The target was a YdhG-like domain-containing protein.

Target sequence: MKKPADTNIYIASFPDDIRIMLEELRHTIIQAAPHATEIISYGMPAYKQHGVLVYFAAQSKHIGFYPGAKAIEVFANELTPYDTSKGTIRFCIDAPLPLELVTRITQFRVKDDQALFELKKAKKSKK

Starting minibinder: GEDLEEGSPSAEVARIYVRQMSKKYSPEEVREMFKQELKENDDPMFDKEAMAIMFEKYLEEVEKELNQ

Modelled complex:
Amino acid sequence: MKKPADTNIYIASFPDDIRIMLEELRHTIIQAAPHATEIISYGMPAYKQHGVLVYFAAQSKHIGFYPGAKAIEVFANELTPYDTSKGTIRFCIDAPLPLELVTRITQFRVKDDQALFELKKAKKSKK
Amino acid sequence: GEDLEEGSPSAEVARIYVRQMSKKYSPEEVREMFKQELKENDDPMFDKEAMAIMFEKYLEEVEKELNQ
Repeated sequence: MKKPADTNIYIASFPDDIRIMLEELRHTIIQAAPHATEIISYGMPAYKQHGVLVYFAAQSKHIGFYPGAKAIEVFANELTPYDTSKGTIRFCIDAPLPLELVTRITQFRVKDDQALFELKKAKKSKK
Repeated sequence: GEDLEEGSPSAEVARIYVRQMSKKYSPEEVREMFKQELKENDDPMFDKEAMAIMFEKYLEEVEKELNQ
């Protein structure tokens, strides 16, 4: 296939130690966003309710977690130990994933996604 | 703007996509696959114009490597 058909196929393409970390991240996100649909978007696992909540992707030395810029701003004080940019958090493959923080960031995205949806709905009604 | 920076979410996704797909597919194939991704995805987390610009930048880097 040109891109992974699903997240199982995506994760299976990595070495055992990386697969374990990706499954931890996956499970944590699913528990935090139990109504999200798991899809592949831009070749990466993604979790969607009204819009996409978070993405993740493995790279050579880190796992990228993409919760968007607003989440990075909201959690900035807790993210100081991590390499971050405007909408990206990078987790070194040499260290344990901060799964409790991932949970809280994902739960934030669930709420923010719902709020954005309701705002868009209100804008449509106004015309 | 800001989404044209190397560290932006749009630039990061473009770079990852190019690097992953170029392992198996030609630059022409990767362009067509990426166009399809942009058509199918309407995620405000990413700036589609910035992503497309950064995608071409990273793909050109891959093309240079293949021609060497």

All structures and mutation effects here were computed predictions, not measurements.

## Round 1: Positions 12 and 21

The Glu12Asp+Met21Phe variant was predicted to gain affinity, and it became the working design. Both positions sat in the binder's first helix. Asp12 kept glutamate's salt bridge to target Arg90 and its contact with target Tyr66, while adding a hydrogen bond to that tyrosine. Met21 had rested against target Lys3, and the broader phenylalanine ring reached Lys2 as well. Either mutation could have supplied the gain.

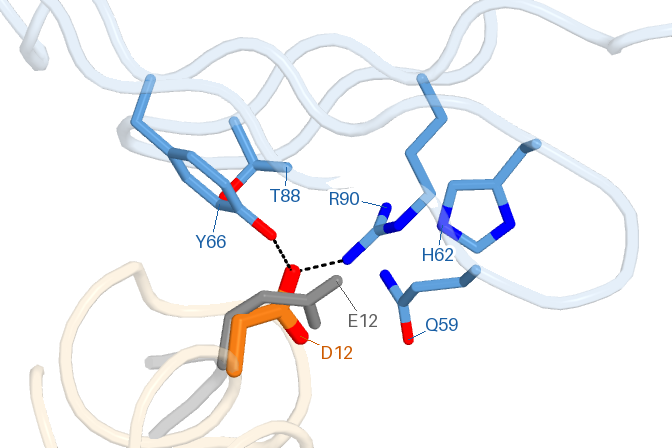
Glu12Asp, with the old side chain in gray, the new one in orange, and target residues including Tyr66 and Arg90 in blue. These views use one predicted model apiece and draw its polar contacts as dashes; the text follows the consensus of the predictions, so the two can differ.

## Round 2: Position 20

Next came Gln20Met, which left modelled binding about the same. In the first helix, glutamine had only grazed target Gly43, and methionine merely brushed Gly43 and Tyr10. There was apparently little to gain or lose, and Gln20 stayed.

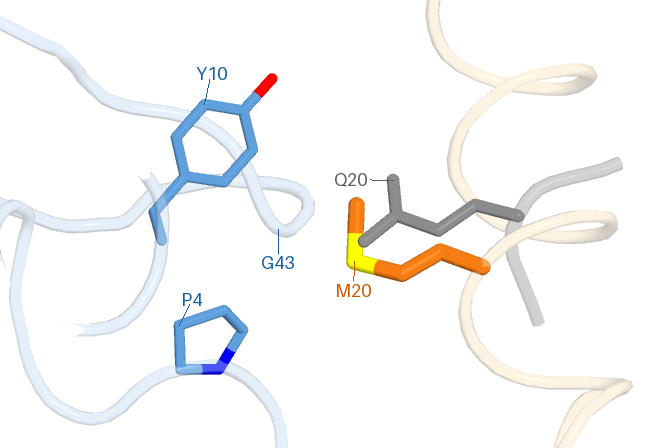
Gln20Met beside target Pro4, Tyr10 and Gly43.

## Round 3: Position 12

For Asp12Trp, the prediction was weaker binding than the working design. Tryptophan lay against target Tyr66 and Thr88, but gave up the hydrogen bond to Tyr66 and the salt bridge to Arg90. Binder Arg15 also lost its hydrogen bond to target Gln59. Bulk seemed a poor substitute for a well-placed negative charge, and Asp12 remained.

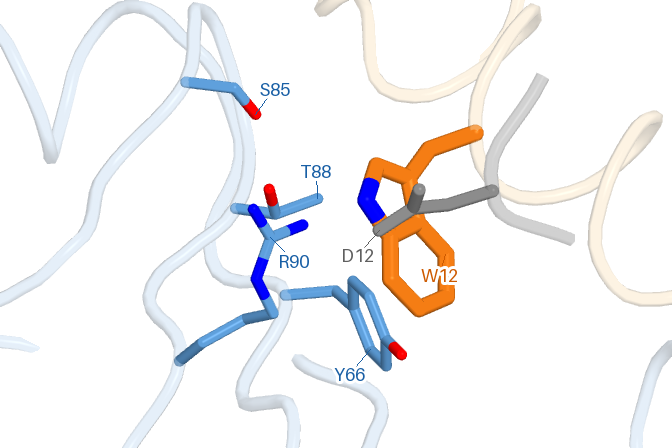
Asp12Trp among target Tyr66, Ser85, Thr88 and Arg90.

## Round 4: Position 40

Glu40Trp seemed not to matter for predicted binding. At this second-helix position, neither side chain made lasting contact with the target, which probably explained why such different chemistry was tolerated. The mutation was left behind.

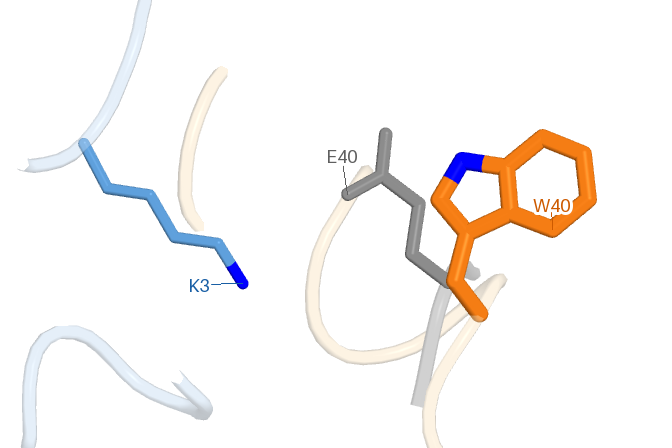
Glu40Trp with target Lys3.

## Round 5: Position 37

The Glu37Lys variant showed far poorer computed binding and was dropped. From the second helix, Glu37 had formed a salt bridge with target Lys3, hydrogen-bonded to the backbone of target Tyr42, and leaned against that tyrosine. With lysine, the binder could not be placed reliably. Reversing the charge presumably turned attraction to Lys3 into repulsion.

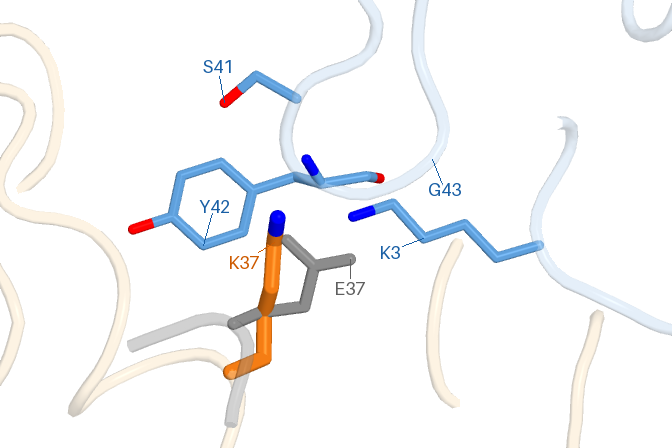
Glu37Lys with target Lys3, Ser41, Tyr42 and Gly43.

## Round 6: Position 37 again

Under Glu37Pro, predicted binding was severely impaired, again with no dependable model of the complex. Proline lacks the carboxylate that engaged target Lys3 and Tyr42, and it tends to disrupt helices, so both contacts and fold may have suffered. Glu37 stayed.

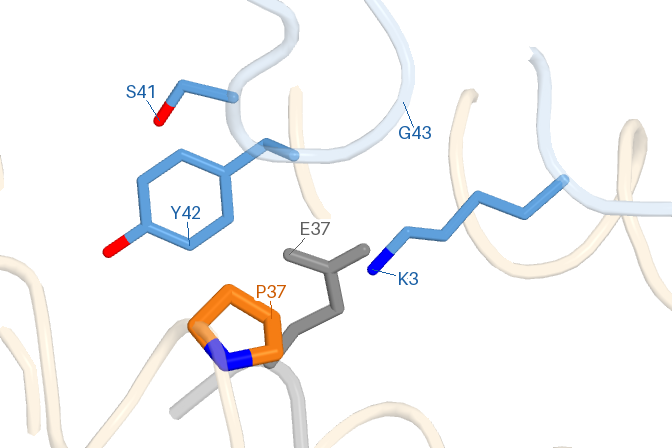
Glu37Pro with target Lys3, Ser41, Tyr42 and Gly43.

## Round 7: Position 17

The Tyr17Asp variant was predicted to lose a great deal of affinity and was discarded. Tyr17, in the binder's first helix, had pressed against target Tyr42. With aspartate, the bound arrangement became uncertain. A likely reason was that a small, charged group could not replace an aromatic surface beside that ring.

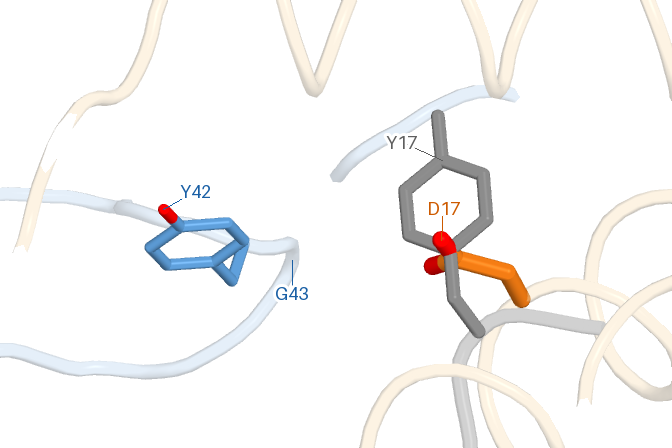
Tyr17Asp with target Tyr42 and Gly43.

## Round 8: Positions 24 and 66

This round examined Lys24Gly+Leu66Gln, which enhanced modelled binding and entered the working design. At the end of the first helix, Lys24 had lacked a stable partner, whereas glycine lightly touched target Met1 and Lys2. Position 66, in the third helix, stayed off the interface.

Meanwhile, binder Phe21 gained contact with target Pro4, and binder Tyr25 gained a hydrogen bond to the backbone of target Lys3. Glycine may have let the target's N-terminus settle closer, although neither mutation was tested alone.

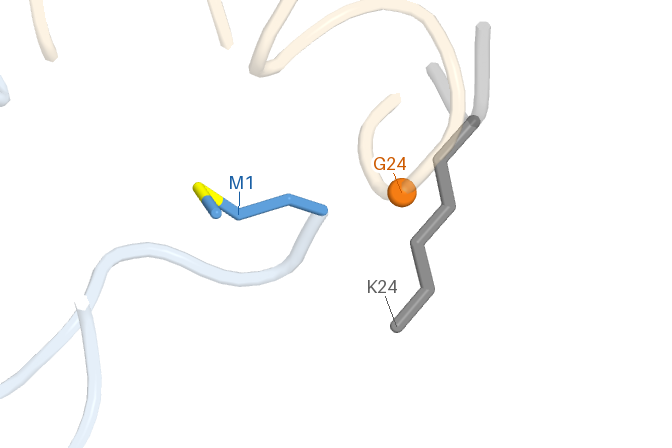
Lys24Gly near target Met1.

## Round 9: Positions 43 and 51

The computed verdict on Asp43Asn+Met51Leu was weakened binding, so neither was kept. In a binder loop, Asn43 retained the hydrogen bond to target Tyr55, but packed against Val52 instead of that tyrosine. In the third helix, Leu51 met target Tyr42, as methionine had. Binder Gln20 lost a backbone hydrogen bond with target Met1, and binder Met45 lost contact with target Tyr66. The cost could have come from the missing charge, leucine's branched shape, or both.

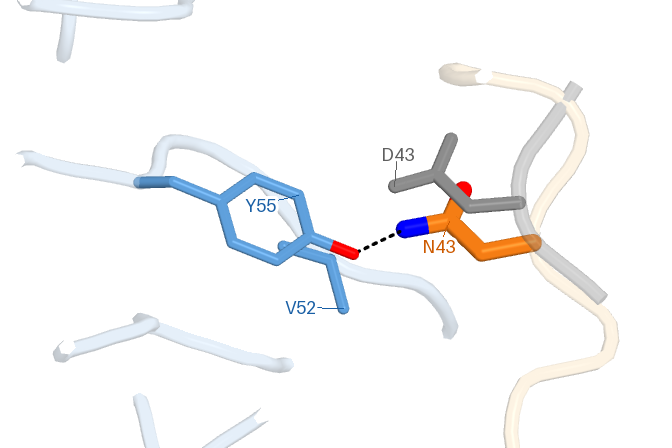
Asp43Asn beside target Val52 and Tyr55.

## Round 10: Position 7

Gly7Lys seemed to help predicted binding and was carried forward. This binder loop position made backbone hydrogen bonds to target Ser85 and Arg90 both before and after, so those contacts did not explain the gain.

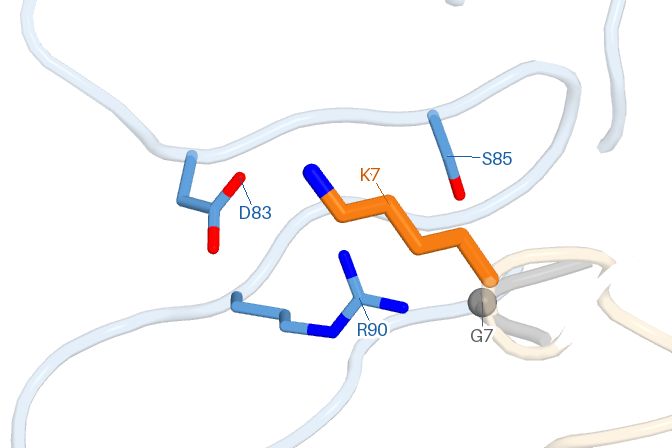
Gly7Lys near target Asp83, Ser85 and Arg90.

## Round 11: Positions 33 and 37

The Met33Asp+Glu37Asp variant showed much poorer modelled binding and was set aside. In the second helix, Met33 had lain against target Lys3, whereas aspartate only skimmed Lys2. Asp37 kept the salt bridge to Lys3, but lost contact with target Tyr42 and hydrogen-bonded to the backbone of Gly43 instead.

Farther away, binder Asp12 lost its salt bridge to target Arg90, and binder Pro9 and Val13 lost packing contacts. Glutamate's reach may therefore have mattered alongside its charge, though removing methionine could equally have contributed.

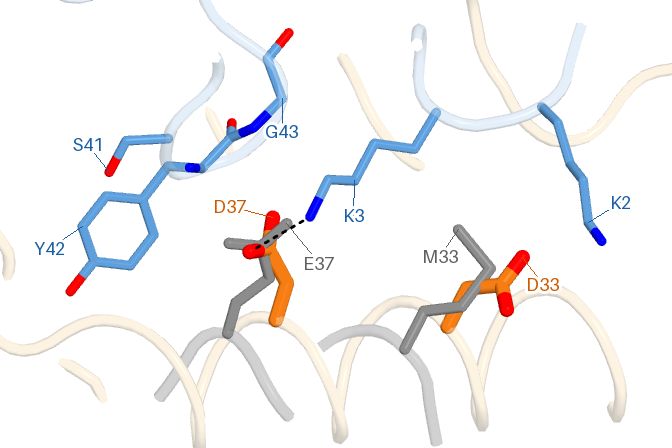
Met33Asp+Glu37Asp with target Lys2, Lys3, Ser41, Tyr42 and Gly43.

## Round 12: Positions 1 and 60

Under Gly1Ser+Glu60Lys, predicted binding improved, and both joined the working design. Neither the binder's N-terminal residue nor position 60 in its third helix engaged the target steadily, before or after. Binder Asn41 gained a hydrogen bond to target Tyr55, suggesting an indirect effect that could not be assigned to either mutation.

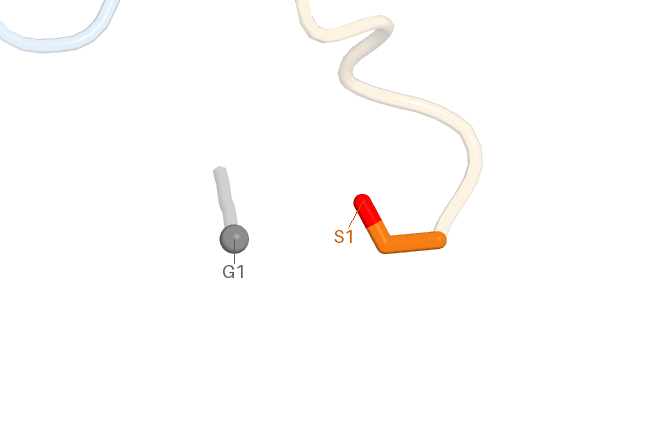
Gly1Ser, with the old binder laid onto the new pose and no target residue close enough to draw.

## Round 13: Position 7 again

The Lys7Tyr variant was predicted to lose affinity, so Lys7 stayed. Both residues made the backbone hydrogen bond to target Ser85, leaving the loss unexplained by contacts. Since lysine had outperformed both glycine and tyrosine, its positive charge near target Asp83 was one possible advantage.

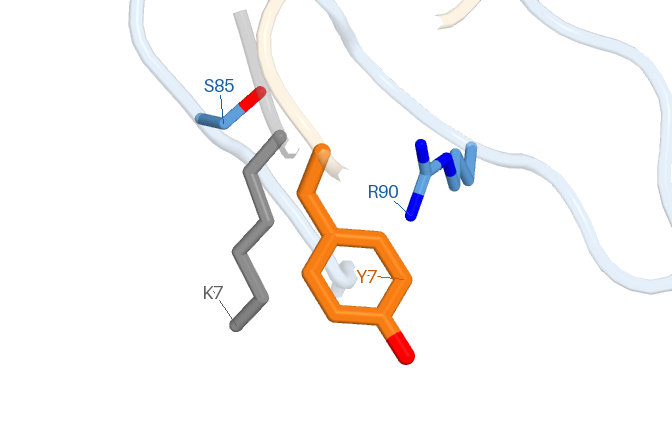
Lys7Tyr beside target Ser85 and Arg90.

## Round 14: Positions 10 and 19

Then came Ser10Asn+Arg19Lys, which diminished computed binding and was not retained. Neither first-helix position had a persistent target partner in either version, so the contacts offered no explanation.

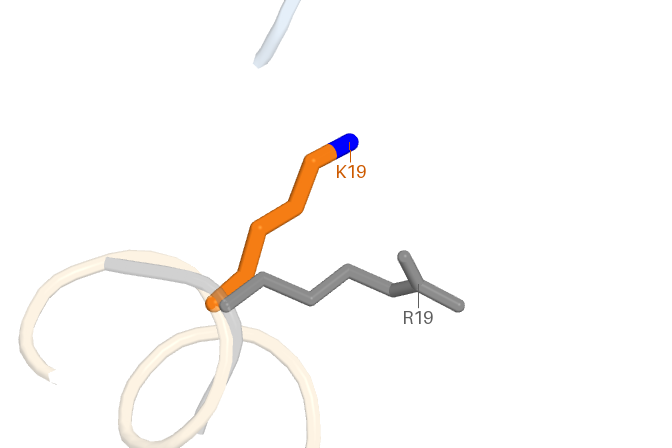
Arg19Lys, with no target residue close enough to draw.

## Round 15: Position 27

For Pro27Leu, the prediction was improved binding, and leucine entered the working design. Neither residue held on to the target from this spot early in the second helix. A change in the helix's shape or flexibility was conceivable, but the contacts revealed no cause.

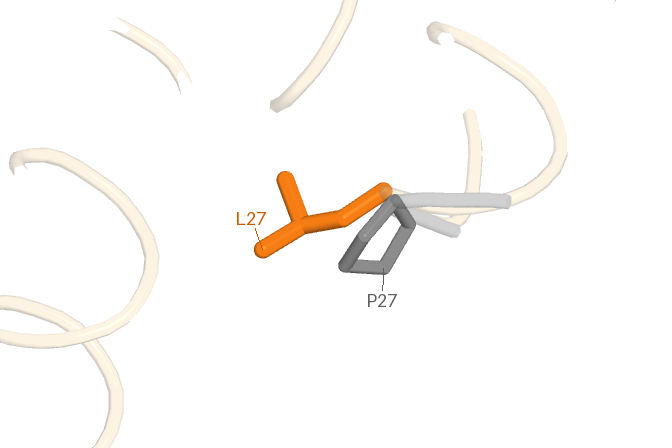
Pro27Leu, with no target residue near enough to appear.

## Round 16: Positions 21 and 46

Phe21Asn+Phe46Gly seemed to hurt predicted binding badly and was rejected. Binder Phe21 had nestled against target Met1 through Pro4 and Gly43, while Phe46, in a binder loop, had touched target Tyr42 and Tyr55. Neither replacement maintained any contact.

The binder shifted, losing the hydrogen bonds from its Lys7 backbone to target Ser85 and Arg90, and from its Asp12 to target Tyr66. Asp12 found target Thr88 instead, but binder Arg15 came close to the similarly charged target Arg90. One or both rings had probably helped hold the binder in place.

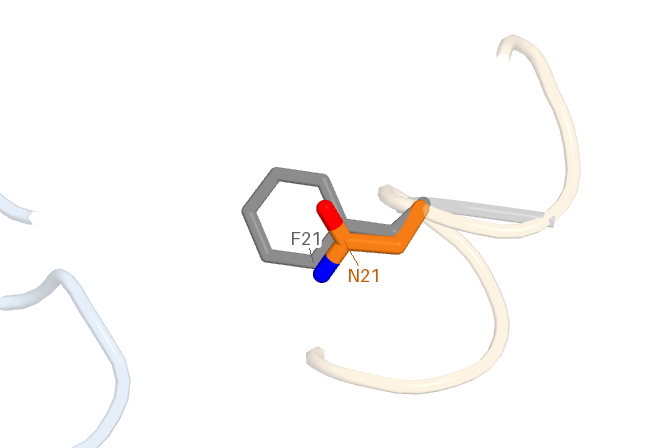
Phe21Asn, with the old binder laid onto the new pose and no target residue close enough to show.

## What the target favored

The best design overall came from round 15 and was predicted to bind far better than the start, with a confidently modelled interface. It carried Gly1Ser+Gly7Lys+Glu12Asp+Met21Phe+Lys24Gly+Pro27Leu+Glu60Lys+Leu66Gln.

Final sequence: SEDLEEKSPSADVARIYVRQFSKGYSLEEVREMFKQELKENDDPMFDKEAMAIMFEKYLKEVEKEQNQ

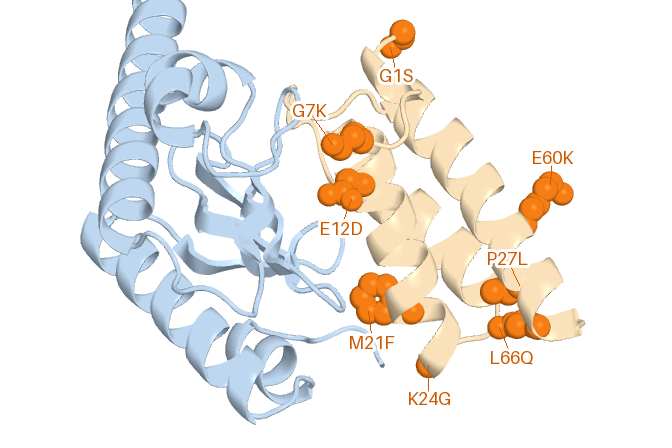
The final complex, with the target in pale blue, the binder in pale orange, and side chains that differ from the start as orange spheres.

So what did this target want? The predictions favored aromatic and hydrophobic side chains around target Tyr42, supplied by binder Val13, Tyr17, Phe34, Leu38, Phe46 and Met51. Against the target's N-terminus, the preferred design placed aromatic Phe21 and Tyr25, tiny Gly24 and hydrophobic Met33. Around target Tyr55, it combined hydrogen bonds from Asn41 and Asp43 with packing from Met45 and Phe46. Most of these positions were never varied alone.

The predictions also favored complementary charges: binder Glu37 facing target Lys3, and binder Asp12 facing target Arg90. Binder Lys7 formed a salt bridge with target Asp83 in the final model, despite lying near the positive Arg90.

Above all, the predictions argued against lysine or proline at binder position 37, aspartate at 17, paired aspartates at 33 and 37, and removing the rings at 21 and 46 together. Extra aromatic bulk brought no predicted benefit at 40, and it carried a cost at 7 and 12, where charged side chains were favored.